# Editing a minibinder against an Actinosynnema deaminase

The target was a deaminase from Actinosynnema, and the sequence used may represent just one domain of the protein. The site combined short helices, a strand and several glycine-rich loops, and the binder was a helical miniprotein of 63 residues. Every structure and change in binding described here came from computer prediction, with nothing measured at the bench.

Target sequence: MRKLIFGMNVSVDGYVAAPGGDLGWSSPSDELFEWWLEREQAVELFLYGRGLWEAMSAHWPTADQLPGANAAEVAFARNWRETPKVVFTSSAIDVDWNTRVVSGDAVDEIARLRDGDGGPMRVGGARLGGAAVRAGLVDEYEIVTHPVLVGGGAPFFPALDGRVGLELVETRTFPGGVVLTRYGRR

Starting binder: MLSEEDLKILEKQLEAYRKYAKKNPGKRYAIMYYLFNQLFIAYDSDFDVKETLEIFEKFLKET

This is the structural model for those sequences.
């Protein structure tokens, strides 16, 4: 069994992007930024859509070489280069950094990976993560709530057909009124 | 090719970057890439990664 983790920066009213696509409200404190980098180091398998994988690939493989990189950035860059990744896309892409391409049903493959052996995996991005939520595949939620109501936009959670019970695992505050809530499956 | 709507989204990200970079000049690279990643976390394949990165990196050089 591999635990599937899904987490993002979210507004109080449950959005990952405001109307018109505004993401400016989610700018991190230093402590939050380093927490994200360190938290992602515990991941043993990353699951991405094409766009997010390409965006991560544009920076993280060489992030340890940039001026001013701190210990967390160096450790994450090294770890990210080596950590197994799956990218879900029907596009023909060249991959690097220990990455496998899956062109079939993403939900089916995530379910198969979840039933297999290994350490925790993380699904990246609201679209792929939302599909995993709808399929009941997410074991742990990491919700970093910023103190803003944005009134609409791109939701963190998709519409669900019924209630899903969760268990609080951790809460933590960050500068600026930002709150982490970690929930596990009941 | 970025649409007019896509450019509005990028302008919001660049405004966030400018504000944060002004307060934290030693972290310009880290914060720019954080905001760049947040865009693709929210929208995935709705943006062209290479074209968008070029815009963000040009803005980094100008800041």
């Amino acid at each position: 069994m591999r635990k599937l983790i899904f987490g993002m920066n979210v507004s109080v009213d449950g959005y990952v992007a405001a109307p018109g696509g505004d993401l400016g409200w989610s700018s991190p404190s230093d402590e939050l930024f380093e927490w994200w980098l360190e938290r992602e180091q515990a991941v043993e398998l990353f699951l991405y859509g094409r766009g997010l994988w390409e965006a991560m690939s544009a920076h993280w493989p060489t992030a340890d070489q940039l001026p001013g990189a701190n210990a967390a950035e160096v450790a994450f860059a090294r770890n990210w280069r080596e950590t197994p990744k799956v990218v879900f896309t029907s596009s023909a892409i060249d991959v690097d950094w220990n990455t496998r391409v899956v062109s079939g049903d993403a939900v089916d493959e995530i379910a198969r990976l979840r039933d297999g052996d290994g350490g925790p995996m993380r699904v990246g991005g609201a679209r792929l993560g939302g599909a995993a939520v709808r399929a009941g595949l997410v074991d742990e939620y990491e919700i970093v709530t910023h103190p803003v109501l944005v009134g609409g936009g791109a939701p963190f959670f998709p519409a669900l057909d019924g209630r899903v019970g969760l268990e609080l695992v951790e809460t933590r505050t960050f500068p600026g009124g930002v709150v982490l809530t970690r929930y596990g499956r009941r | 090719m970025l649409s007019e709507e896509d450019l509005k989204i990028l302008e919001k990200q660049l405004e966030a970057y400018r504000k944060y970079a002004k307060k934290n000049p030693g972290k310009r690279y880290a914060i720019m890439y954080y905001l760049f990643n947040q865009l693709f976390i929210a929208y995935d394949s709705d943006f062209d990664v290479k074209e968008t990165l070029e815009i963000f990196e040009k803005f980094l050089k100008e800041t």

In the starting model, the binder's second helix ran past the target's Met8 and Asn9 and along the stretch from Gly51 to His59. Its first helix lay against the target loop around Leu23, and the loop after its second helix reached the target's Gly49 and Arg127. Each candidate made one edit to the current lead, the best design up to that point, beginning with the starting binder.

1. The first edit was Ala42→Glu, in the binder's second helix, where the alanine only grazed the target's Val16, Ala17, Leu23 and Ala126. The candidate came out far behind in the prediction and was dropped. It could not be placed reliably on the target, so there were no new contacts to read. A likely cause was the cost of taking a charged carboxylate out of water and into nonpolar surroundings.

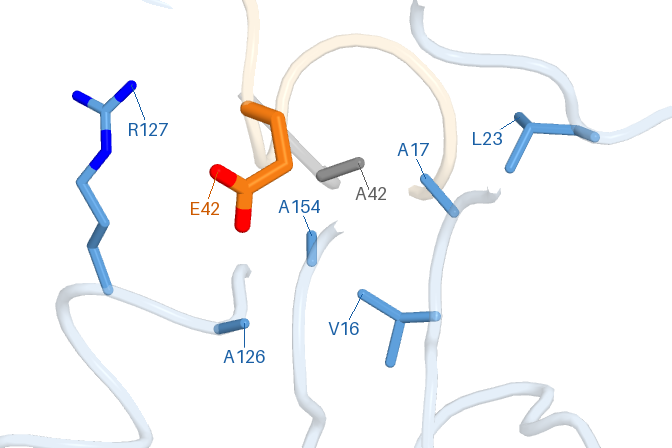
Ala42→Glu near the target's Val16, Ala17, Leu23 and Ala126, with the old side chain in gray, the new one in orange and target residues in blue. In every panel, a dashed line is a polar contact in that particular model; the text follows the consensus of the predictions, so the two can differ.

2. Next door, Ile41→Met changed a binder residue that rested against the target's Met8 and Leu52 and shared a backbone hydrogen bond with its Ala126. This candidate ranked higher and became the current lead. Methionine kept all of those contacts and also reached the target's Gly125. Its longer, unbranched chain probably followed the shape of the pocket more closely while remaining hydrophobic.

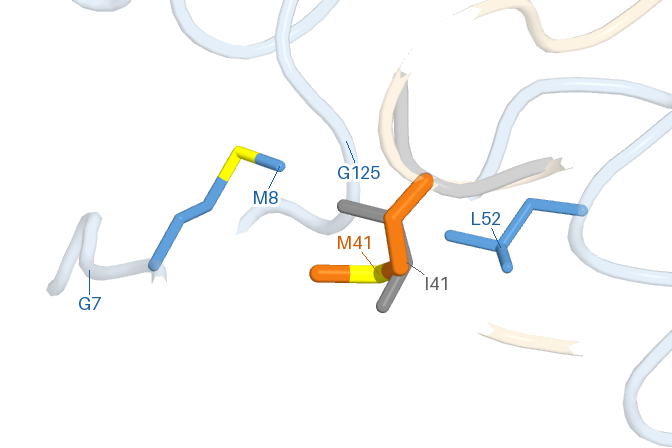
Ile41→Met with the target's Met8, Leu52 and Gly125.

3. Val49→Ala trimmed a side chain in the binder's third helix that touched the target's Gly51, Glu54 and Ala55. The ranking was essentially unchanged, and valine stayed. Alanine still met Glu54 and Ala55, while the binder's Asp44 picked up the contact with Gly51. The binder's Asn37 lost its contacts with the target's Ala55 backbone and Met56. On balance, valine's extra bulk seemed to matter little here.

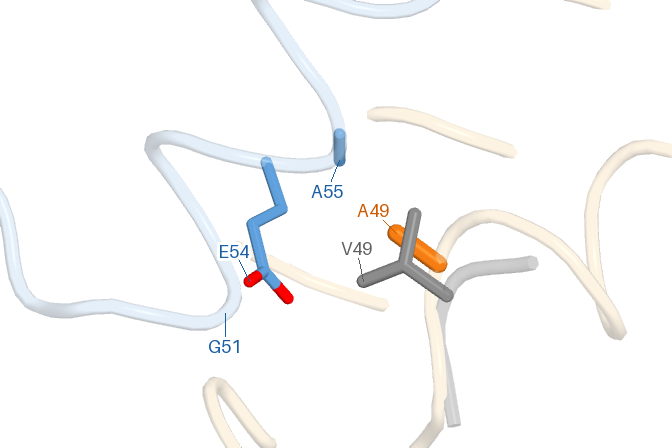
Val49→Ala beside the target's Gly51, Glu54 and Ala55.

4. Ala42→Val returned to the binder alanine that sat just within reach of the target's Met8, Val16, Ala17 and Ala126. The prediction put this candidate ahead, and it took over as the current lead. Valine settled against Val16, although the binder's Tyr29 and Tyr33 lost touch with the target's Leu66–Pro67 loop. A small increase in nonpolar bulk apparently filled space that alanine had left open, without the charge that glutamate had brought.

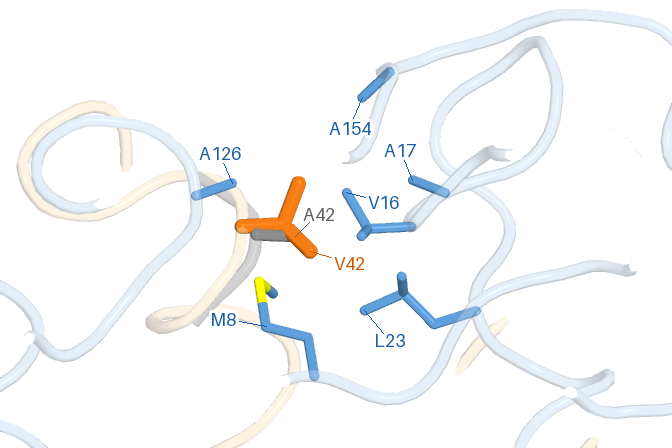
Ala42→Val among the target's Met8, Val16, Ala17 and Ala126.

5. In the loop after the binder's second helix, Asp44→Tyr replaced a residue that lay against the target's Gly49 and Gly51 and hydrogen-bonded to the backbone of its Leu52. The candidate ranked far lower, so aspartate was retained. The prediction offered no dependable arrangement of the complex. Aspartate is well suited to accepting a hydrogen bond from an exposed backbone NH, and a large aromatic ring could probably neither do that job nor fit the space.

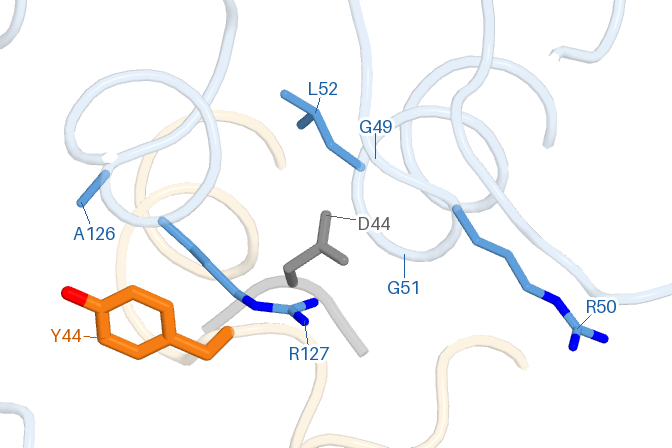
Asp44→Tyr near the target's Gly49, Gly51, Leu52 and Arg127.

6. Further along the same binder loop came Asp46→Val, at a residue that formed a salt bridge with the target's Arg127. It came out behind the current lead and was set aside. Valine found no lasting contact with the target. The binder's Asp44 paired with Arg127 instead, but this apparently did not make up for the loss, which suggested that the arginine favored an acidic partner at position 46.

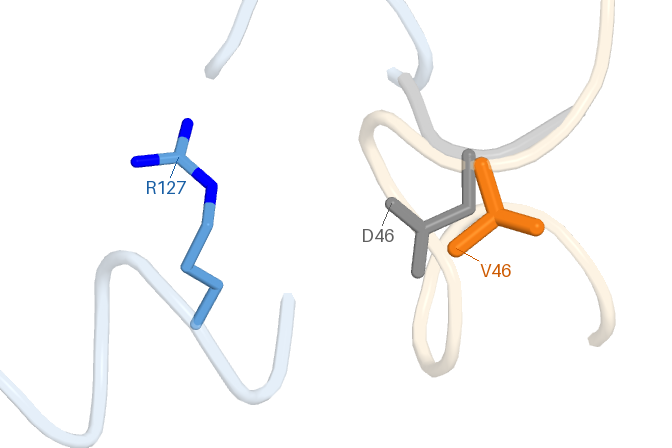
Asp46→Val opposite the target's Arg127.

7. Gln38→Arg lengthened and charged a side chain in the binder's second helix that had hydrogen-bonded to the target's Asn9. This candidate finished about level with the current lead, which kept its glutamine. Arginine touched the target's Leu23 and made hydrogen bonds to Ser26 and the Val16 backbone. Elsewhere, contacts with the target's Leu66 and Pro67 returned, while those with Gly24 and Gly125 and a hydrogen bond to Asp30 went. The gains and losses may simply have cancelled.

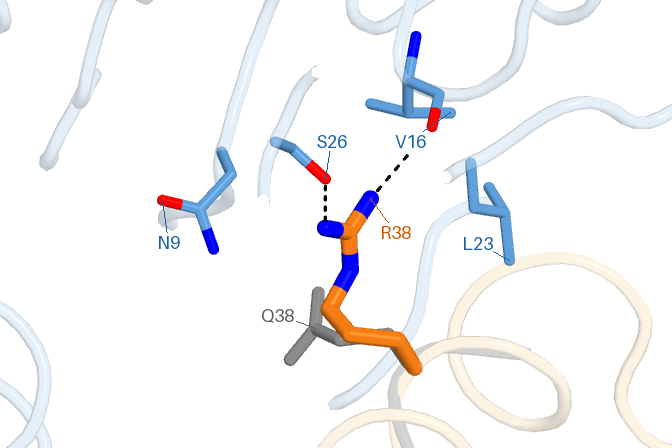
Gln38→Arg with the target's Asn9, Val16, Leu23 and Ser26.

8. With Asn37→Ile, the binder exchanged an asparagine that touched the target's Met56 and hydrogen-bonded to its Trp60 and the backbone of its Ala55. The candidate ranked higher, and the edit was carried forward. Isoleucine gave up the hydrogen bonds and nestled against Ala55, Met56 and His59, and the binder's Tyr29 and Tyr33 regained the target's Leu66–Pro67 loop. Covering this largely nonpolar patch was probably worth more than bonds that water could also supply. Isoleucine also tends to suit a helix better than asparagine does.

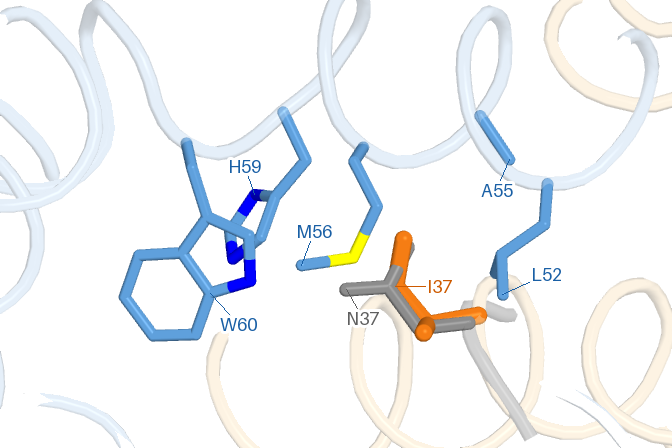
Asn37→Ile facing the target's Ala55, Met56, His59 and Trp60.

9. Tyr20→Leu altered the binder's first helix, where the tyrosine leaned on the target's Ser27 and hydrogen-bonded to the backbone of its Pro28. This one came out ahead in the prediction and became the current lead. Leucine kept only the Ser27 contact, but the binder's Leu35 and Gln38 now met the target's Leu23, while contacts with its Asp22 and Gly51 were lost elsewhere. A smaller aliphatic side chain may have let the helices settle closer to the target loop, though the local contacts alone did not explain the gain.

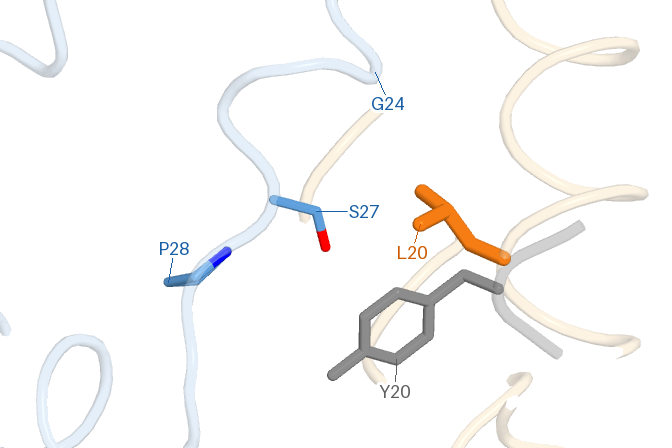
Tyr20→Leu beside the target's Gly24, Ser27 and Pro28.

10. Asp44→Leu revisited the binder aspartate that touched the target's Gly49 and hydrogen-bonded to its Leu52 backbone. The candidate fell far behind and was discarded. As with tyrosine, no trustworthy bound position emerged. Leucine is branched like aspartate and much closer to it in size, so bulk alone seemed an unlikely explanation. The missing hydrogen bond acceptor was the more plausible one.

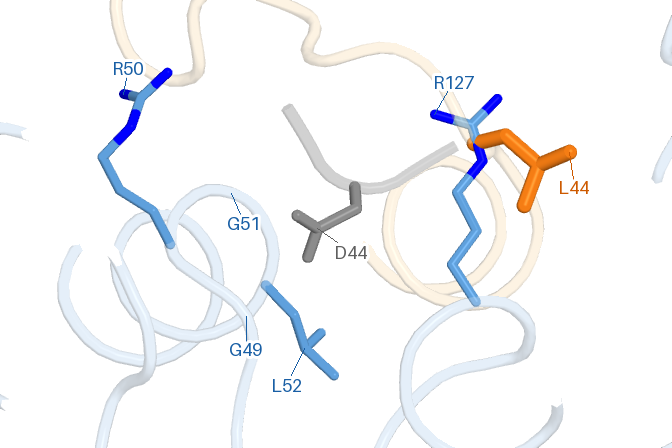
Asp44→Leu, overlaid on the earlier design's pose, with the target's Gly49, Gly51, Leu52 and Arg127.

11. Leu39→Arg put a charge in the binder's second helix, at a leucine that made a hydrophobic contact with the target's Leu23. It ranked far lower, and leucine remained. Arginine still touched Leu23, but the binder's Gln13 lost its own contact there, along with its hydrogen bonds to the target's Gly21 and Leu23 backbone. New contacts with the target's Gly21, Phe33 and Ala58 did not compensate. The long, charged side chain probably disturbed the way the binder's first helix met this loop.

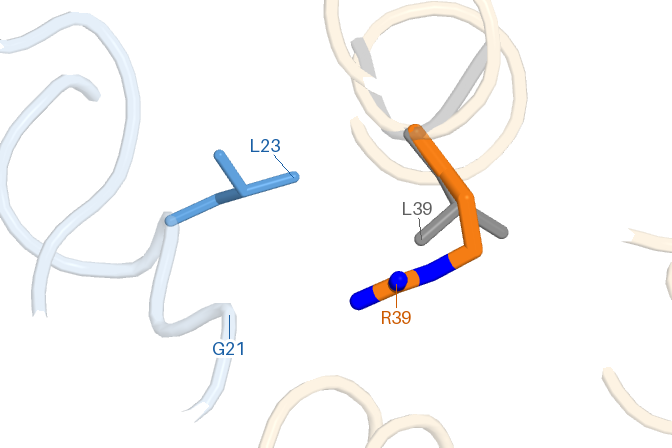
Leu39→Arg next to the target's Gly21 and Leu23.

12. Val42→Tyr enlarged the binder residue that now sat against the target's Val16 and Ala17. The prediction placed it behind the current lead, so valine was kept. Tyrosine extended to the target's Met8 and Leu23 and hydrogen-bonded to the Val16 backbone. However, the binder's Tyr34 let go of the target's Ser26, and its Gln13 lost the hydrogen bond to Gly21. The pocket seemed to have room for a little more than alanine, whereas a ring fitted only at its neighbors' expense.

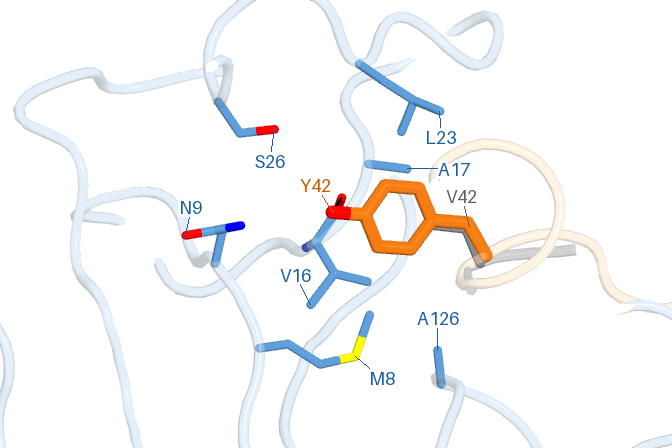
Val42→Tyr among the target's Met8, Val16, Ala17, Leu23 and Ser26.

13. Phe36→Ile swapped an aromatic ring in the binder's second helix, which rested on the target's Ala55, for a branched aliphatic group. This candidate ranked lower and was not taken further. Isoleucine made no consistent contact with the target, and the binder's Gln13 lost its hydrogen bonds to the target's Gly21 and Leu23 backbone. The shorter side chain most likely could not span the gap to Ala55.

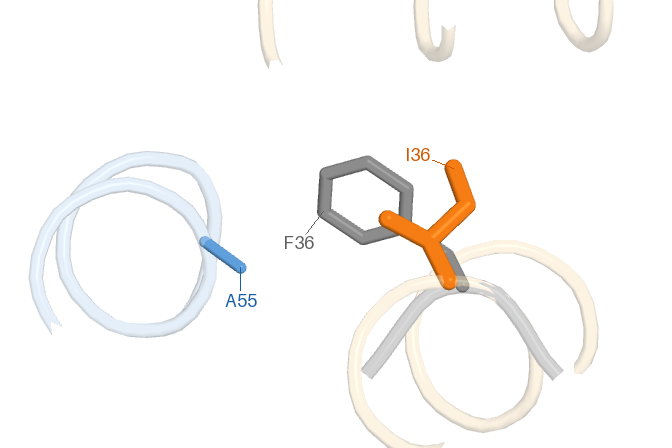
Phe36→Ile across from the target's Ala55.

14. One helical turn along, Phe40→Leu changed the binder ring that covered the target's Gly51, Leu52 and Ala55. The candidate came out behind, leaving phenylalanine in place. Leucine touched the same residues, though the binder's Tyr34 lost its hydrogen bond to the target's Asn9. The local contacts did not account for the drop, but a broad ring may cover the flat surface at a glycine more fully than leucine can.

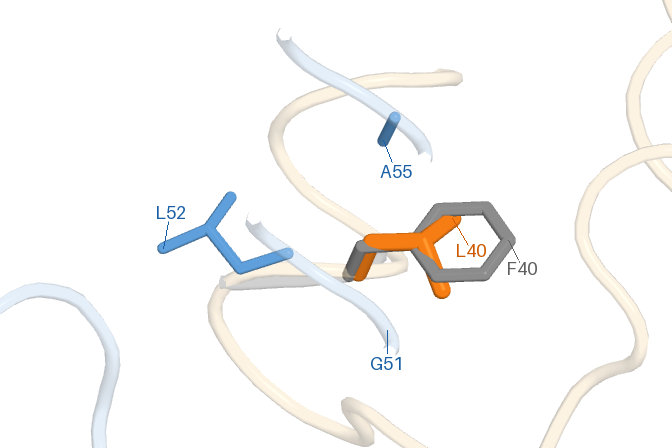
Phe40→Leu over the target's Gly51, Leu52 and Ala55.

15. Asp44→Asn kept the shape but removed the charge of the binder residue that met the target's Gly49 and Leu52 backbone. It ranked lower, though by less than the tyrosine and leucine candidates had, and aspartate stayed. Asparagine preserved both contacts and added a hydrogen bond to the target's Gly51 backbone, while the binder's Tyr34 lost its bond to Asn9. A short acceptor therefore seemed to hold the pose, with a negative charge preferred, perhaps because the target's Arg50 and Arg127 were nearby.

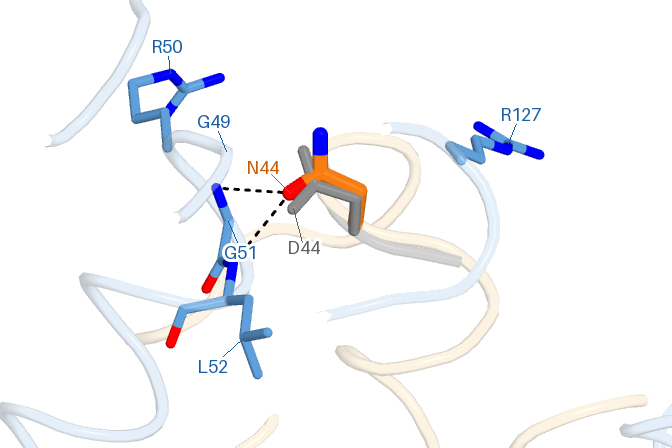
Asp44→Asn near the target's Gly49, Arg50, Gly51, Leu52 and Arg127.

16. Leu20→Ile moved the branch point of the binder side chain that touched the target's Ser27. The prediction showed no real difference, and the current lead kept leucine. Isoleucine contacted the target's Gly24 instead. This position appeared to accept either medium-sized aliphatic residue, with little dependence on which part of the loop it met.

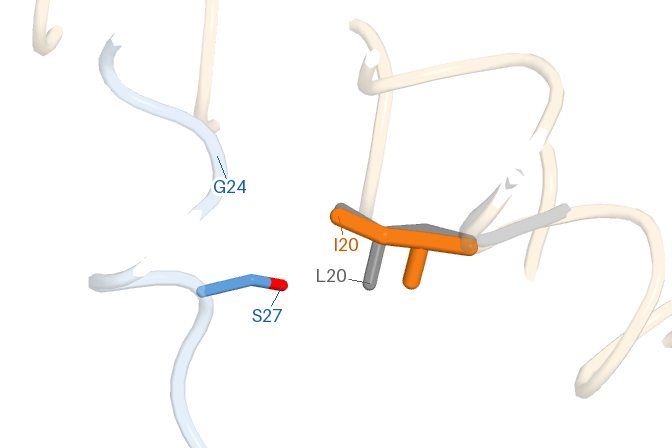
Leu20→Ile beside the target's Gly24 and Ser27.

17. Met41→Asn placed a polar residue where the binder's methionine lay among the target's Met8, Leu52 and Gly125, with its backbone bonded to Ala126. The candidate came out far behind in the prediction and was rejected. Asparagine kept the Ala126 bond and added one to the Gly125 backbone, but it no longer reached Leu52. The whole binder shifted, and its Gln13 lost the hydrogen bonds to the target's Gly21 and Leu23. Both isoleucine and methionine had touched Leu52, so hydrophobic contact there probably helped to seat the binder.

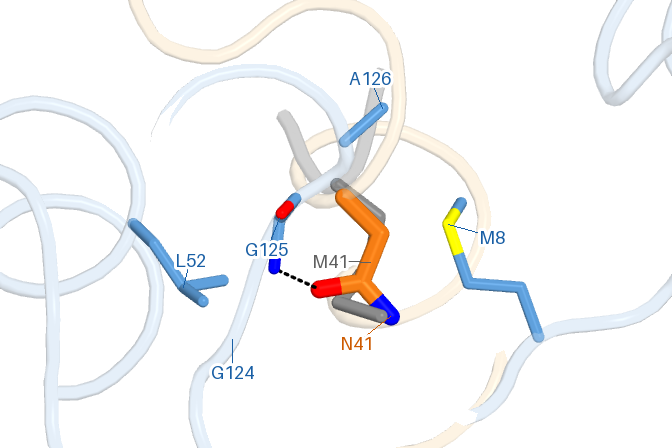
Met41→Asn with the target's Met8, Leu52, Gly125 and Ala126.

The best design overall was candidate 9, which combined Ile41→Met, Ala42→Val, Asn37→Ile and Tyr20→Leu. It ranked far higher than the starting binder, and its interface was predicted with confidence.

Final binder: MLSEEDLKILEKQLEAYRKLAKKNPGKRYAIMYYLFIQLFMVYDSDFDVKETLEIFEKFLKET

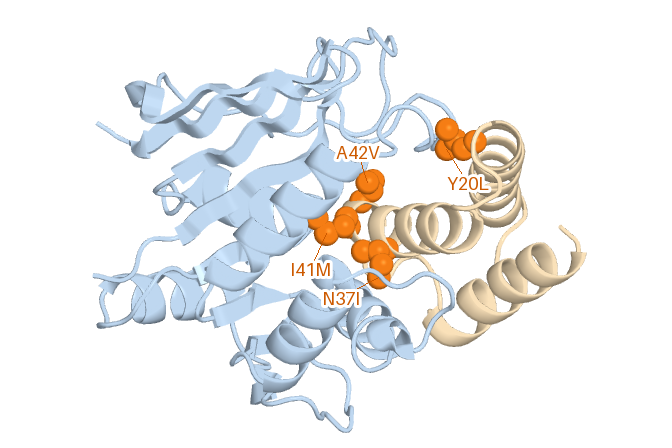
The whole final complex, with the target in pale blue, the binder in pale orange and the side chains that differ from the start as orange spheres.

Against this target, the predictions favored a hydrophobic face on the binder's second helix, with each side chain sized to its spot. Phenylalanines at 36 and 40 and isoleucine at 37 covered the target's surface from Gly51 to His59. Methionine at 41 reached the target's Met8, Leu52 and Gly125, a compact valine at 42 suited its Val16 and Ala17, and leucine at 39 met its Leu23.

Beyond that helix, the predictions favored aspartates in the binder's loop, at 44 for the target's Leu52 backbone and at 46 for its Arg127. The binder's Gln13 hydrogen bonds to the target's Gly21–Leu23 loop also looked worth preserving, since several lower-ranked candidates lost them, although no edit tested that residue directly. Binder position 20 did well with leucine or isoleucine, and positions 38 and 49 each tolerated the one alternative tried.

The changes to avoid, going by the same predictions, were arginine at binder position 39, a short polar residue at 41, an acid or a large ring at 42, smaller aliphatic replacements for the phenylalanines at 36 and 40, and the loss of either loop aspartate, above all a hydrophobic residue at 44.